Side-chain replacements in a nanobody against a Microbacterium DUF1801 protein

The target is a DUF1801 domain-containing protein from Microbacterium.

Target sequence: MPSDTTVDEALDRATGPRHDEVNDLLELFQDVTQQPPVVWADRIVGFGQYEYAYDSGREGIAPEIAFSSGATHTLYLVEGFADRWPDLLDRLGPHRTSIACLYLTRLSTVDRDVLREILERSLAAVRDGREANR

Starting nanobody, numbered sequentially along the chain: QVQLQESGGGLVQAGGSLRLSCAASGSNVEIALMDWDRQAPGKQRELVATINMFLQTSYADSVKGRFTISRDNAKNTVYLQMNSLKPEDTAVYYCNAHLNLLSSDENVYWGQGTQVTVSS

Co-folded model of the target and the binder:
């Protein structure tokens, strides 16, 4: 279940210059998803929700896309996004990736149109994958 | 690669409590779906509890209200608090990690297990 922590409390975890960037991220994610922000795990601002269930009996809920901000901005995206859209990442600006997270030290150093495209594609992939899982 | 090390098992009387720990190391452990499974002698392995990277949990009906899964990503450690233990909880408990949130089982890692024995 989503957290009792408020969105403002979650955003207050941002440090240094990222403190000035969190509202831009909030607006971008809200605009891309058309969903209200919901806090997860006391620090992650999530947008949308989906259920997953595996044949092994593993099940749960997750936001469709999300971010958290602290010493970096962590964006929670579809698993494997970097392998799916390497050309977008090459044009994005400074970043690091893991299997499901995009890490940005600063929002000001990345191309906002490229970032929006990544978010839109990630959102669509989650929604398509949810339907394919039946 | 992910390595998992369980600890905290032992012998306990019915009605007692134990806390299992699973120390995780390796790449991407912070985003893994983590769970505890158990296997009693002569029985099939069963899923006990899960926790995802957003701290959402799910439990088997047999343990709801008695067991609590939690995780501390700063320590890369998952816990299973087991209260009101019963003899039928006797099993080897396994921690495992899944690295594909939207796909099945392709990157599943298992610990070696820790024995829990509940005496009547």
């Amino acid at each position: 279940m989503p957290s009792d922590t408020t969105v403002d409390e979650a955003l207050d975890r941002a440090t240094g210059p990222r403190h000035d960037e969190v509202n831009d991220l909030l607006e971008l994610f809200q605009d891309v998803t058309q969903q209200p922000p919901v806090v997860w795990a006391d620090r992650i601002v999530g947008f949308g929700q989906y259920e997953y269930a595996y044949d092994s009996g593993r099940e749960g809920i997750a936001p469709e896309i999300a971010f958290s901000s602290g010493a970096t901005h962590t964006l929670y995206l579809v698993e494997g996004f970097a392998d799916r859209w390497p050309d977008l990442l090459d044009r994005l600006g400074p970043h690091r990736t893991s299997i499901a997270c995009l890490y940005l030290t600063r929002l000001s150093t990345v191309d906002r149109d490229v970032l929006r495209e990544i978010l839109e594609r990630s959102l669509a992939a989650v929604r398509d994958g949810r339907e394919a899982n039946r | 690669q992910v390595q998992l090390q369980e600890s905290g098992g032992g012998l306990v009387q019915a009605g007692g409590s134990l806390r299992l720990s699973c120390a995780a190391s390796g790449s991407n452990v912070e985003i893994a779906l983590m769970d505890w499974d158990r296997q009693a002698p002569g029985k099939q392995r069963e899923l006990v509890a899960t926790i995802n990277m957003f701290l959402q949990t799910s439990y088997a009906d047999s343990v709801k209200g008695r067991f609590t899964i939690s995780r501390d990503n700063a320590k890369n450690t998952v816990y299973l608090q087991m209260n009101s233990l019963k003899p039928e909880d006797t099993a080897v408990y396994y921690c495992n990690a899944h690295l594909n949130l939207l796909s099945s089982d392709e990157n599943v890692y298992w610990g070696q297990g820790t024995q829990v024995t509940v005496s009547s």

Every structure and binding outcome here comes from computation, and none is measured.

The first step is N52F, and the variant ranks far below the starting design for predicted binding. Binder N52, in CDR2, hydrogen bonds to target Y52 and the backbone of target I61. A phenyl ring cannot make those bonds, which may be why no reliable pose emerges. The starting sequence remains the working design.

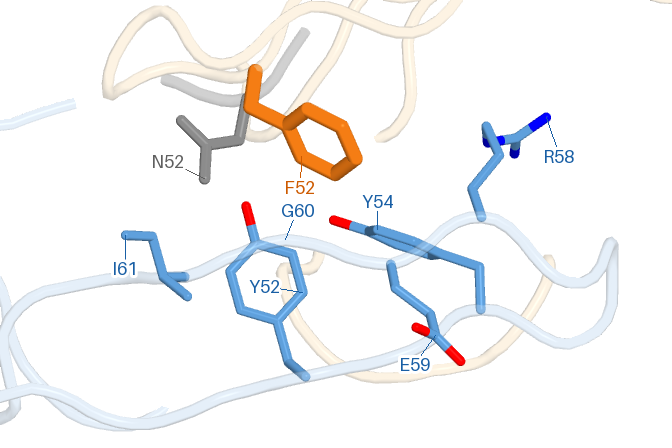
N52F near target Y52 and I61, with the old side chain gray, the new one orange and target residues blue. Here and below, any dashes link polar atoms that lie close in one sampled model; only those that persist from model to model count as bonds in the text.

For S103T in CDR3, the predicted effect on binding is about neutral. Serine only grazes target Y54 and threonine finds no lasting contact, so little seems at stake. Serine stays.

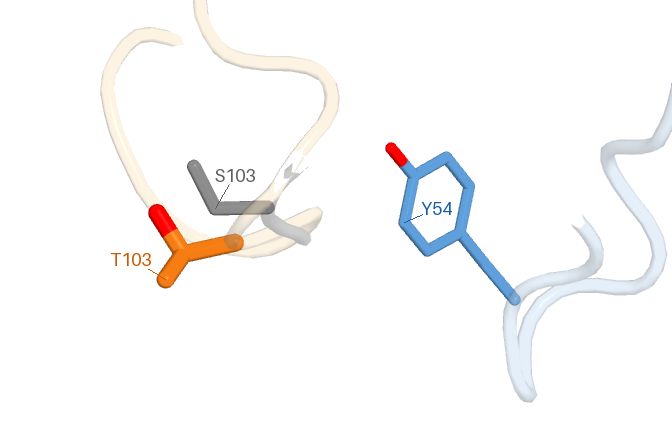
S103T beside target Y54.

With Q56S, N100G and L102R together, the working design is predicted to be far outperformed. In CDR2, S56 gives up glutamine's contacts with target M1 and W40 and hydrogen bonds to the target's I61 backbone. In CDR3, G100 mostly releases target E79, while R102 leaves target Y50 and V126 to form a salt bridge with E79, despite the target's positive R84 nearby. The step cannot apportion credit, and all three replacements are carried forward.

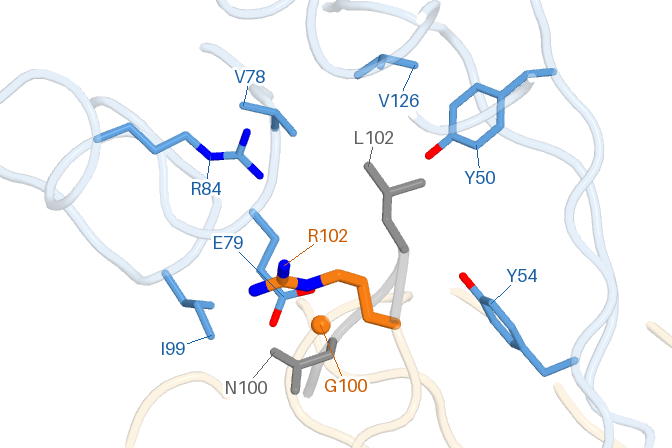
L102R and N100G among target Y50, Y54, E79, R84 and V126.

Combining L33V with the reversions S56Q and R102L weakens predicted binding. V33 in CDR1 still lies against target R58, but Q56 trades the target's I61 backbone for that of M1 as its hydrogen bond partner, and L102 loses the salt bridge. Either could matter, and the set is dropped.

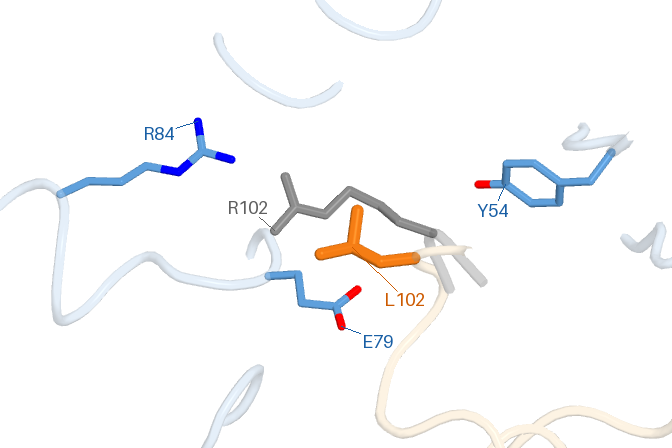
R102L near target Y54, E79 and R84.

I'd call L33V alone roughly neutral for predicted binding. Both aliphatic side chains rest against target R58, so the previous decline probably comes from the reversions. L33 is retained.

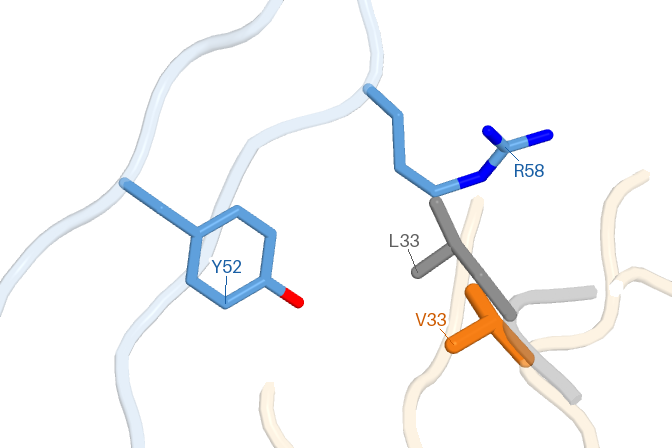
L33V beside target Y52 and R58.

Benchmarked against the working design, L33V with H98N and R102L ranks about equally for predicted binding and is not adopted. N98 in CDR3 touches target R58 without histidine's hydrogen bond, and L102 exchanges target E79 for Y50. The salt bridge thus looks dispensable, which points to S56Q as the likely earlier liability.

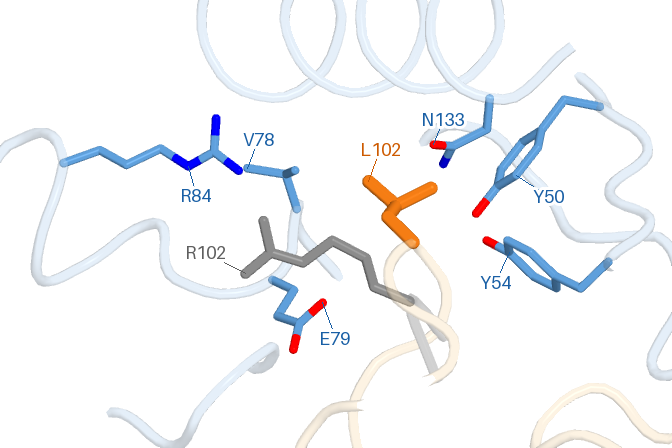
R102L among target Y50, Y54, E79 and R84.

The next step tests S56A, and the computed call is unfavorable. Alanine still touches target I61 but has no hydroxyl to bond to its backbone. This single replacement suggests that the hydroxyl is useful, and serine stays.

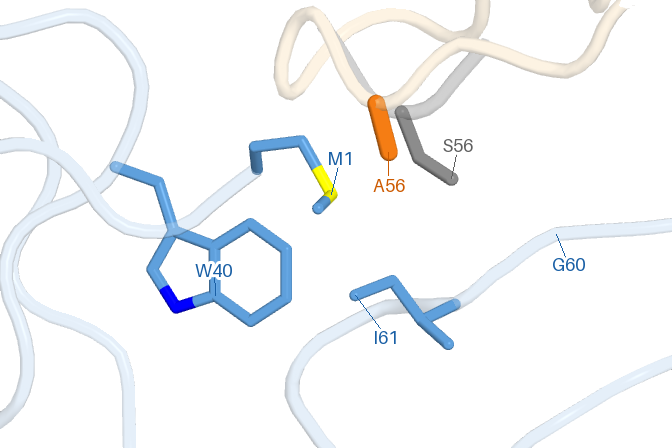
S56A near target G60 and I61.

If F54G, N96R and G100A go ahead, the working design is expected to remain much the better binder. The variant has no dependable pose. Binder N96 and G100 make only marginal contacts, whereas F54 in CDR2 nestles among target W40, I44, A62, P63 and Y76. Emptying that hydrophobic pocket is a plausible cause, though it is not isolated.

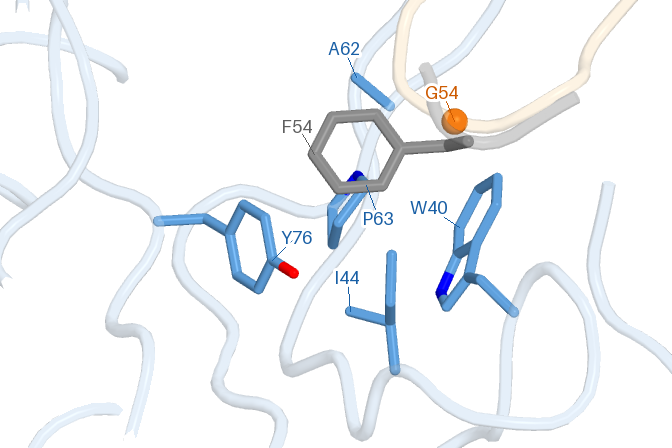
F54G, overlaid on the earlier design's pose, among target W40, I44, A62, P63 and Y76.

N52P sharply weakens modelled binding and is discarded. The hydrogen bonds to target Y52 and I61 disappear and the pose shifts. Proline and phenylalanine differ greatly in shape but both lack the side-chain amide, so I infer that its bonds help seat CDR2.

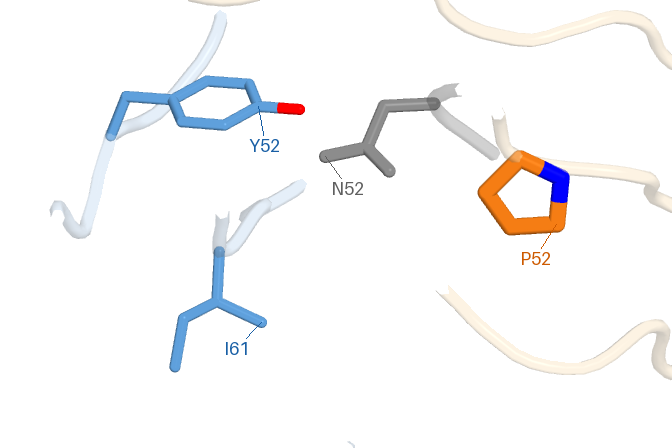
N52P beside target Y52 and I61.

I'd call F54R with S56L and R102K a heavy loser for predicted binding. With no trustworthy pose, the new contacts are unknown. Putting a charge into F54's hydrophobic pocket and removing S56's hydroxyl are both suspects, and nothing is kept.

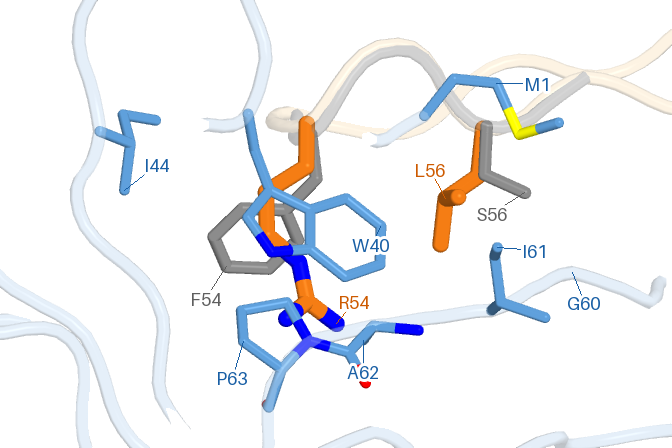
F54R and S56L, overlaid on the earlier design's pose, near target W40, I44, I61 and P63.

The variant with D35E, S56L and N96F ranks far below the working design for predicted binding. In CDR1, the longer E35 loses aspartate's salt bridge to target R58 despite having the same charge. L56 touches target M1, W40 and I61 without a hydrogen bond, and F96 finds no steady partner. The lost polar bonds may outweigh the added packing.

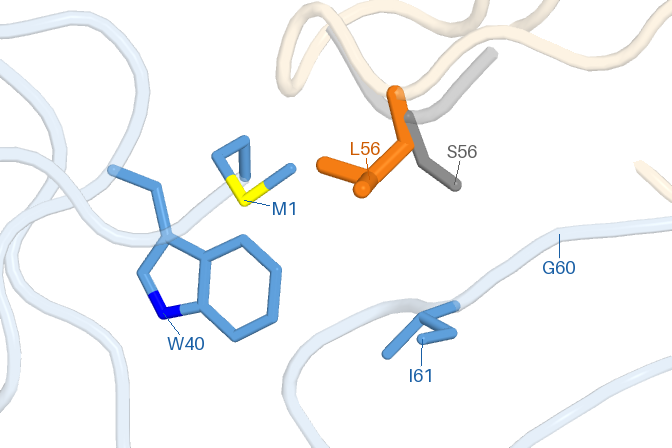
S56L among target M1, W40, G60 and I61.

For N28K, S56F and L101H together, the prediction is unfavorable. K28 in CDR1 loses asparagine's hold on target I99, and F56 lies against target G60 and I61 without serine's bond. H101 in CDR3 keeps its backbone bonds but loses leucine's packing against target Y52. Any of these could contribute, and none is retained.

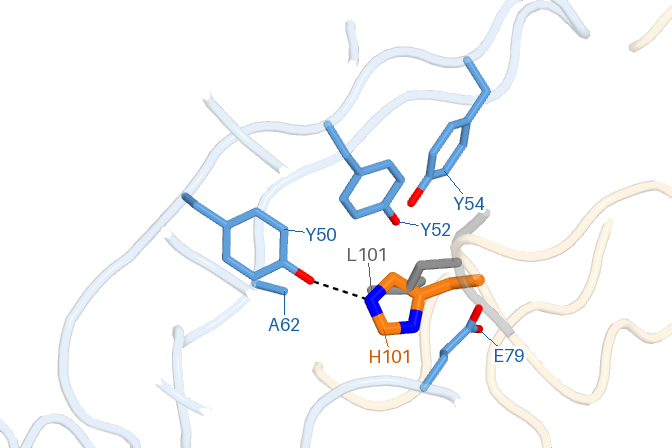
L101H near target Y52, Y54 and E79.

With S58Y, N96R and L101I, the working design is expected to be roughly matched, so it stays. Y58 in CDR2 touches target E59 without serine's hydrogen bond, I101 preserves packing against target Y52, and R96 brings a like charge near target R58. Tolerance of N96R here adds to the suspicion on F54G earlier.

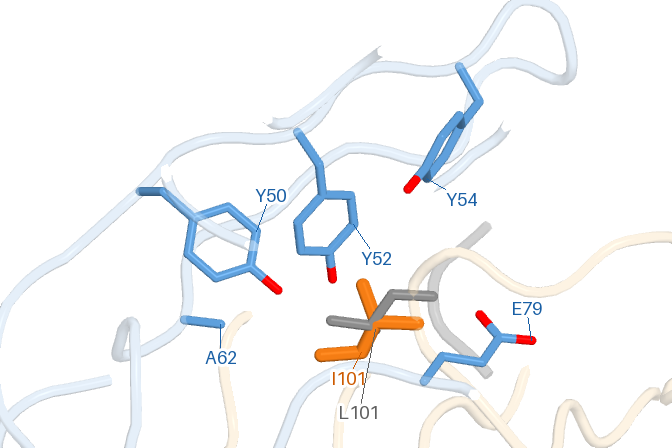
L101I near target Y52, Y54 and E79.

Together, D35Q, T50H and S56N greatly weaken predicted binding and are rejected. H50 in CDR2 adds hydrogen bonds to target Y52 and E59, and N56 still bonds to the target's I61 backbone. Neutral Q35, however, loses the salt bridge to target R58, and binder S58 loses its bond to target E59. The new contacts apparently do not compensate.

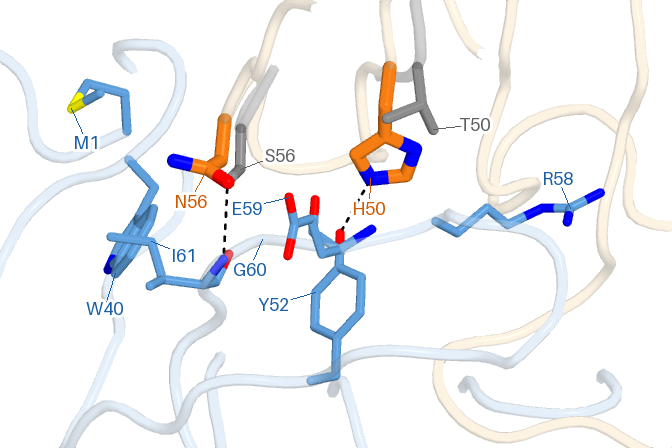
S56N and T50H among target Y52, R58, E59, G60 and I61.

I'd call N28D a winner for predicted binding. The residue leaves target I99, and its new negative charge pairs with target R96, supported by a backbone hydrogen bond. The rest of CDR1 adjusts: I31 loses its contacts, V29 meets target S98 and Y103, and E30 forms a salt bridge with target R43. The gain may reflect this whole rearrangement. D28 joins the working design.

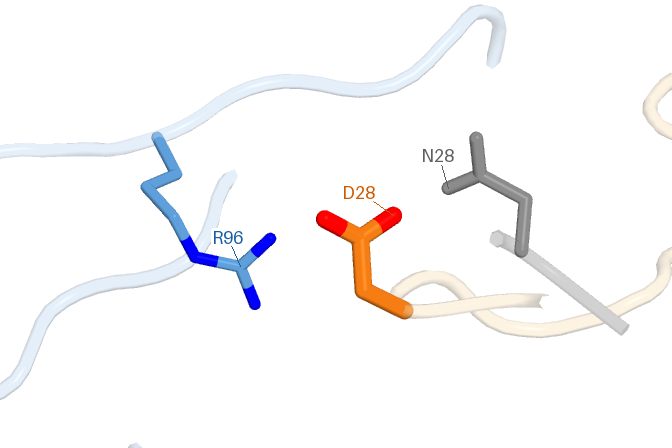
N28D beside target R96, with the old binder overlaid on the new pose.

Against this working design, D35K with T50H and S58R ranks lower for predicted binding and is set aside. The new binder arginine pairs with target E59, while H50 only brushes the surface. Both position 35 and framework D37 lose their salt bridges to target R58, plausibly because lysine disrupts the acidic site that receives it.

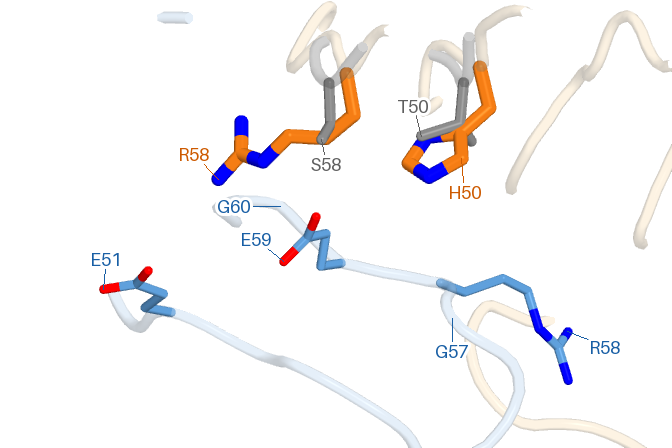
S58R and T50H near target G57, R58 and E59.

For L101S, R102I and S103R in CDR3, the computed verdict is unfavorable. S101 loses packing against target Y52, although I102 now reaches that ring, and R103 trades a hydrogen bond with target S56 for contact with target Y54. Binder D28 and E30 also lose hydrogen bonds, so the contacts single out no cause. The set is dropped.

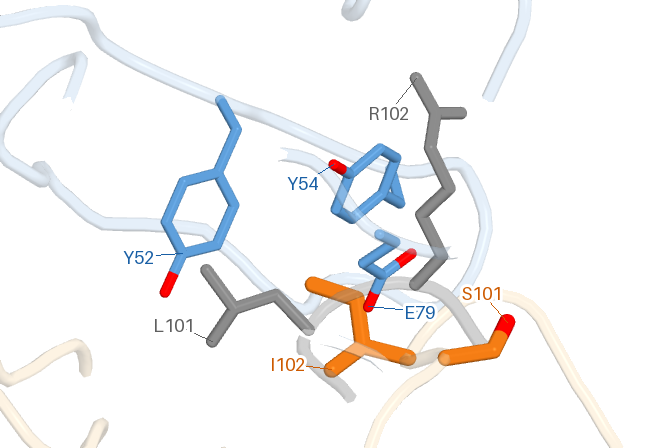
L101S and R102I near target Y52, Y54 and E79, with the old binder overlaid on the new pose.

The best design overall carries N28D, Q56S, N100G and L102R. Its interface is modelled with confidence, and its predicted binding is far better than that of the start.

Final sequence: QVQLQESGGGLVQAGGSLRLSCAASGSDVEIALMDWDRQAPGKQRELVATINMFLSTSYADSVKGRFTISRDNAKNTVYLQMNSLKPEDTAVYYCNAHLGLRSSDENVYWGQGTQVTVSS

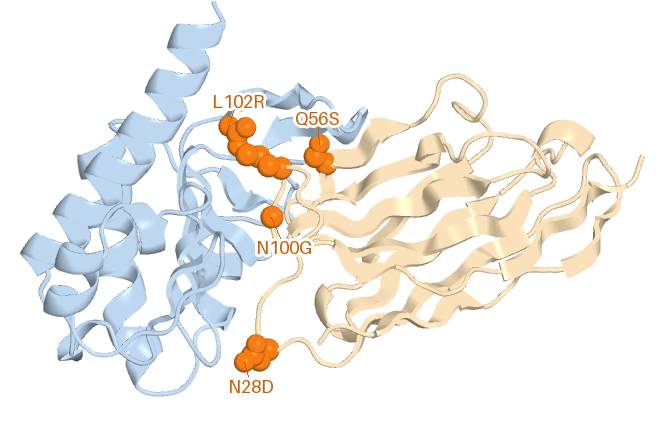
The final complex, with the target pale blue, the binder pale orange and side chains that differ from the start as orange spheres.

Against this target, the predictions favor a CDR2 that combines a hydrophobic anchor with small hydrogen-bonding side chains. F54 fills the pocket around target W40 and Y76, while N52 and S56 bond to the target's I61 backbone. They also favor acids facing the target's arginines: D35 and D37 for R58, and D28 for R96. CDR3, which meets target Y52, Y54 and E79, looks more permissive, accepting leucine or isoleucine at 101 and arginine or leucine at 102 in the combinations tried.

The clearest things to avoid are removing the amide at binder position 52 and the hydroxyl at 56. Replacing F54 or D35, enlarging residue 56 and making residue 101 polar also accompany poorer predicted binding, though that evidence comes only from combined replacements.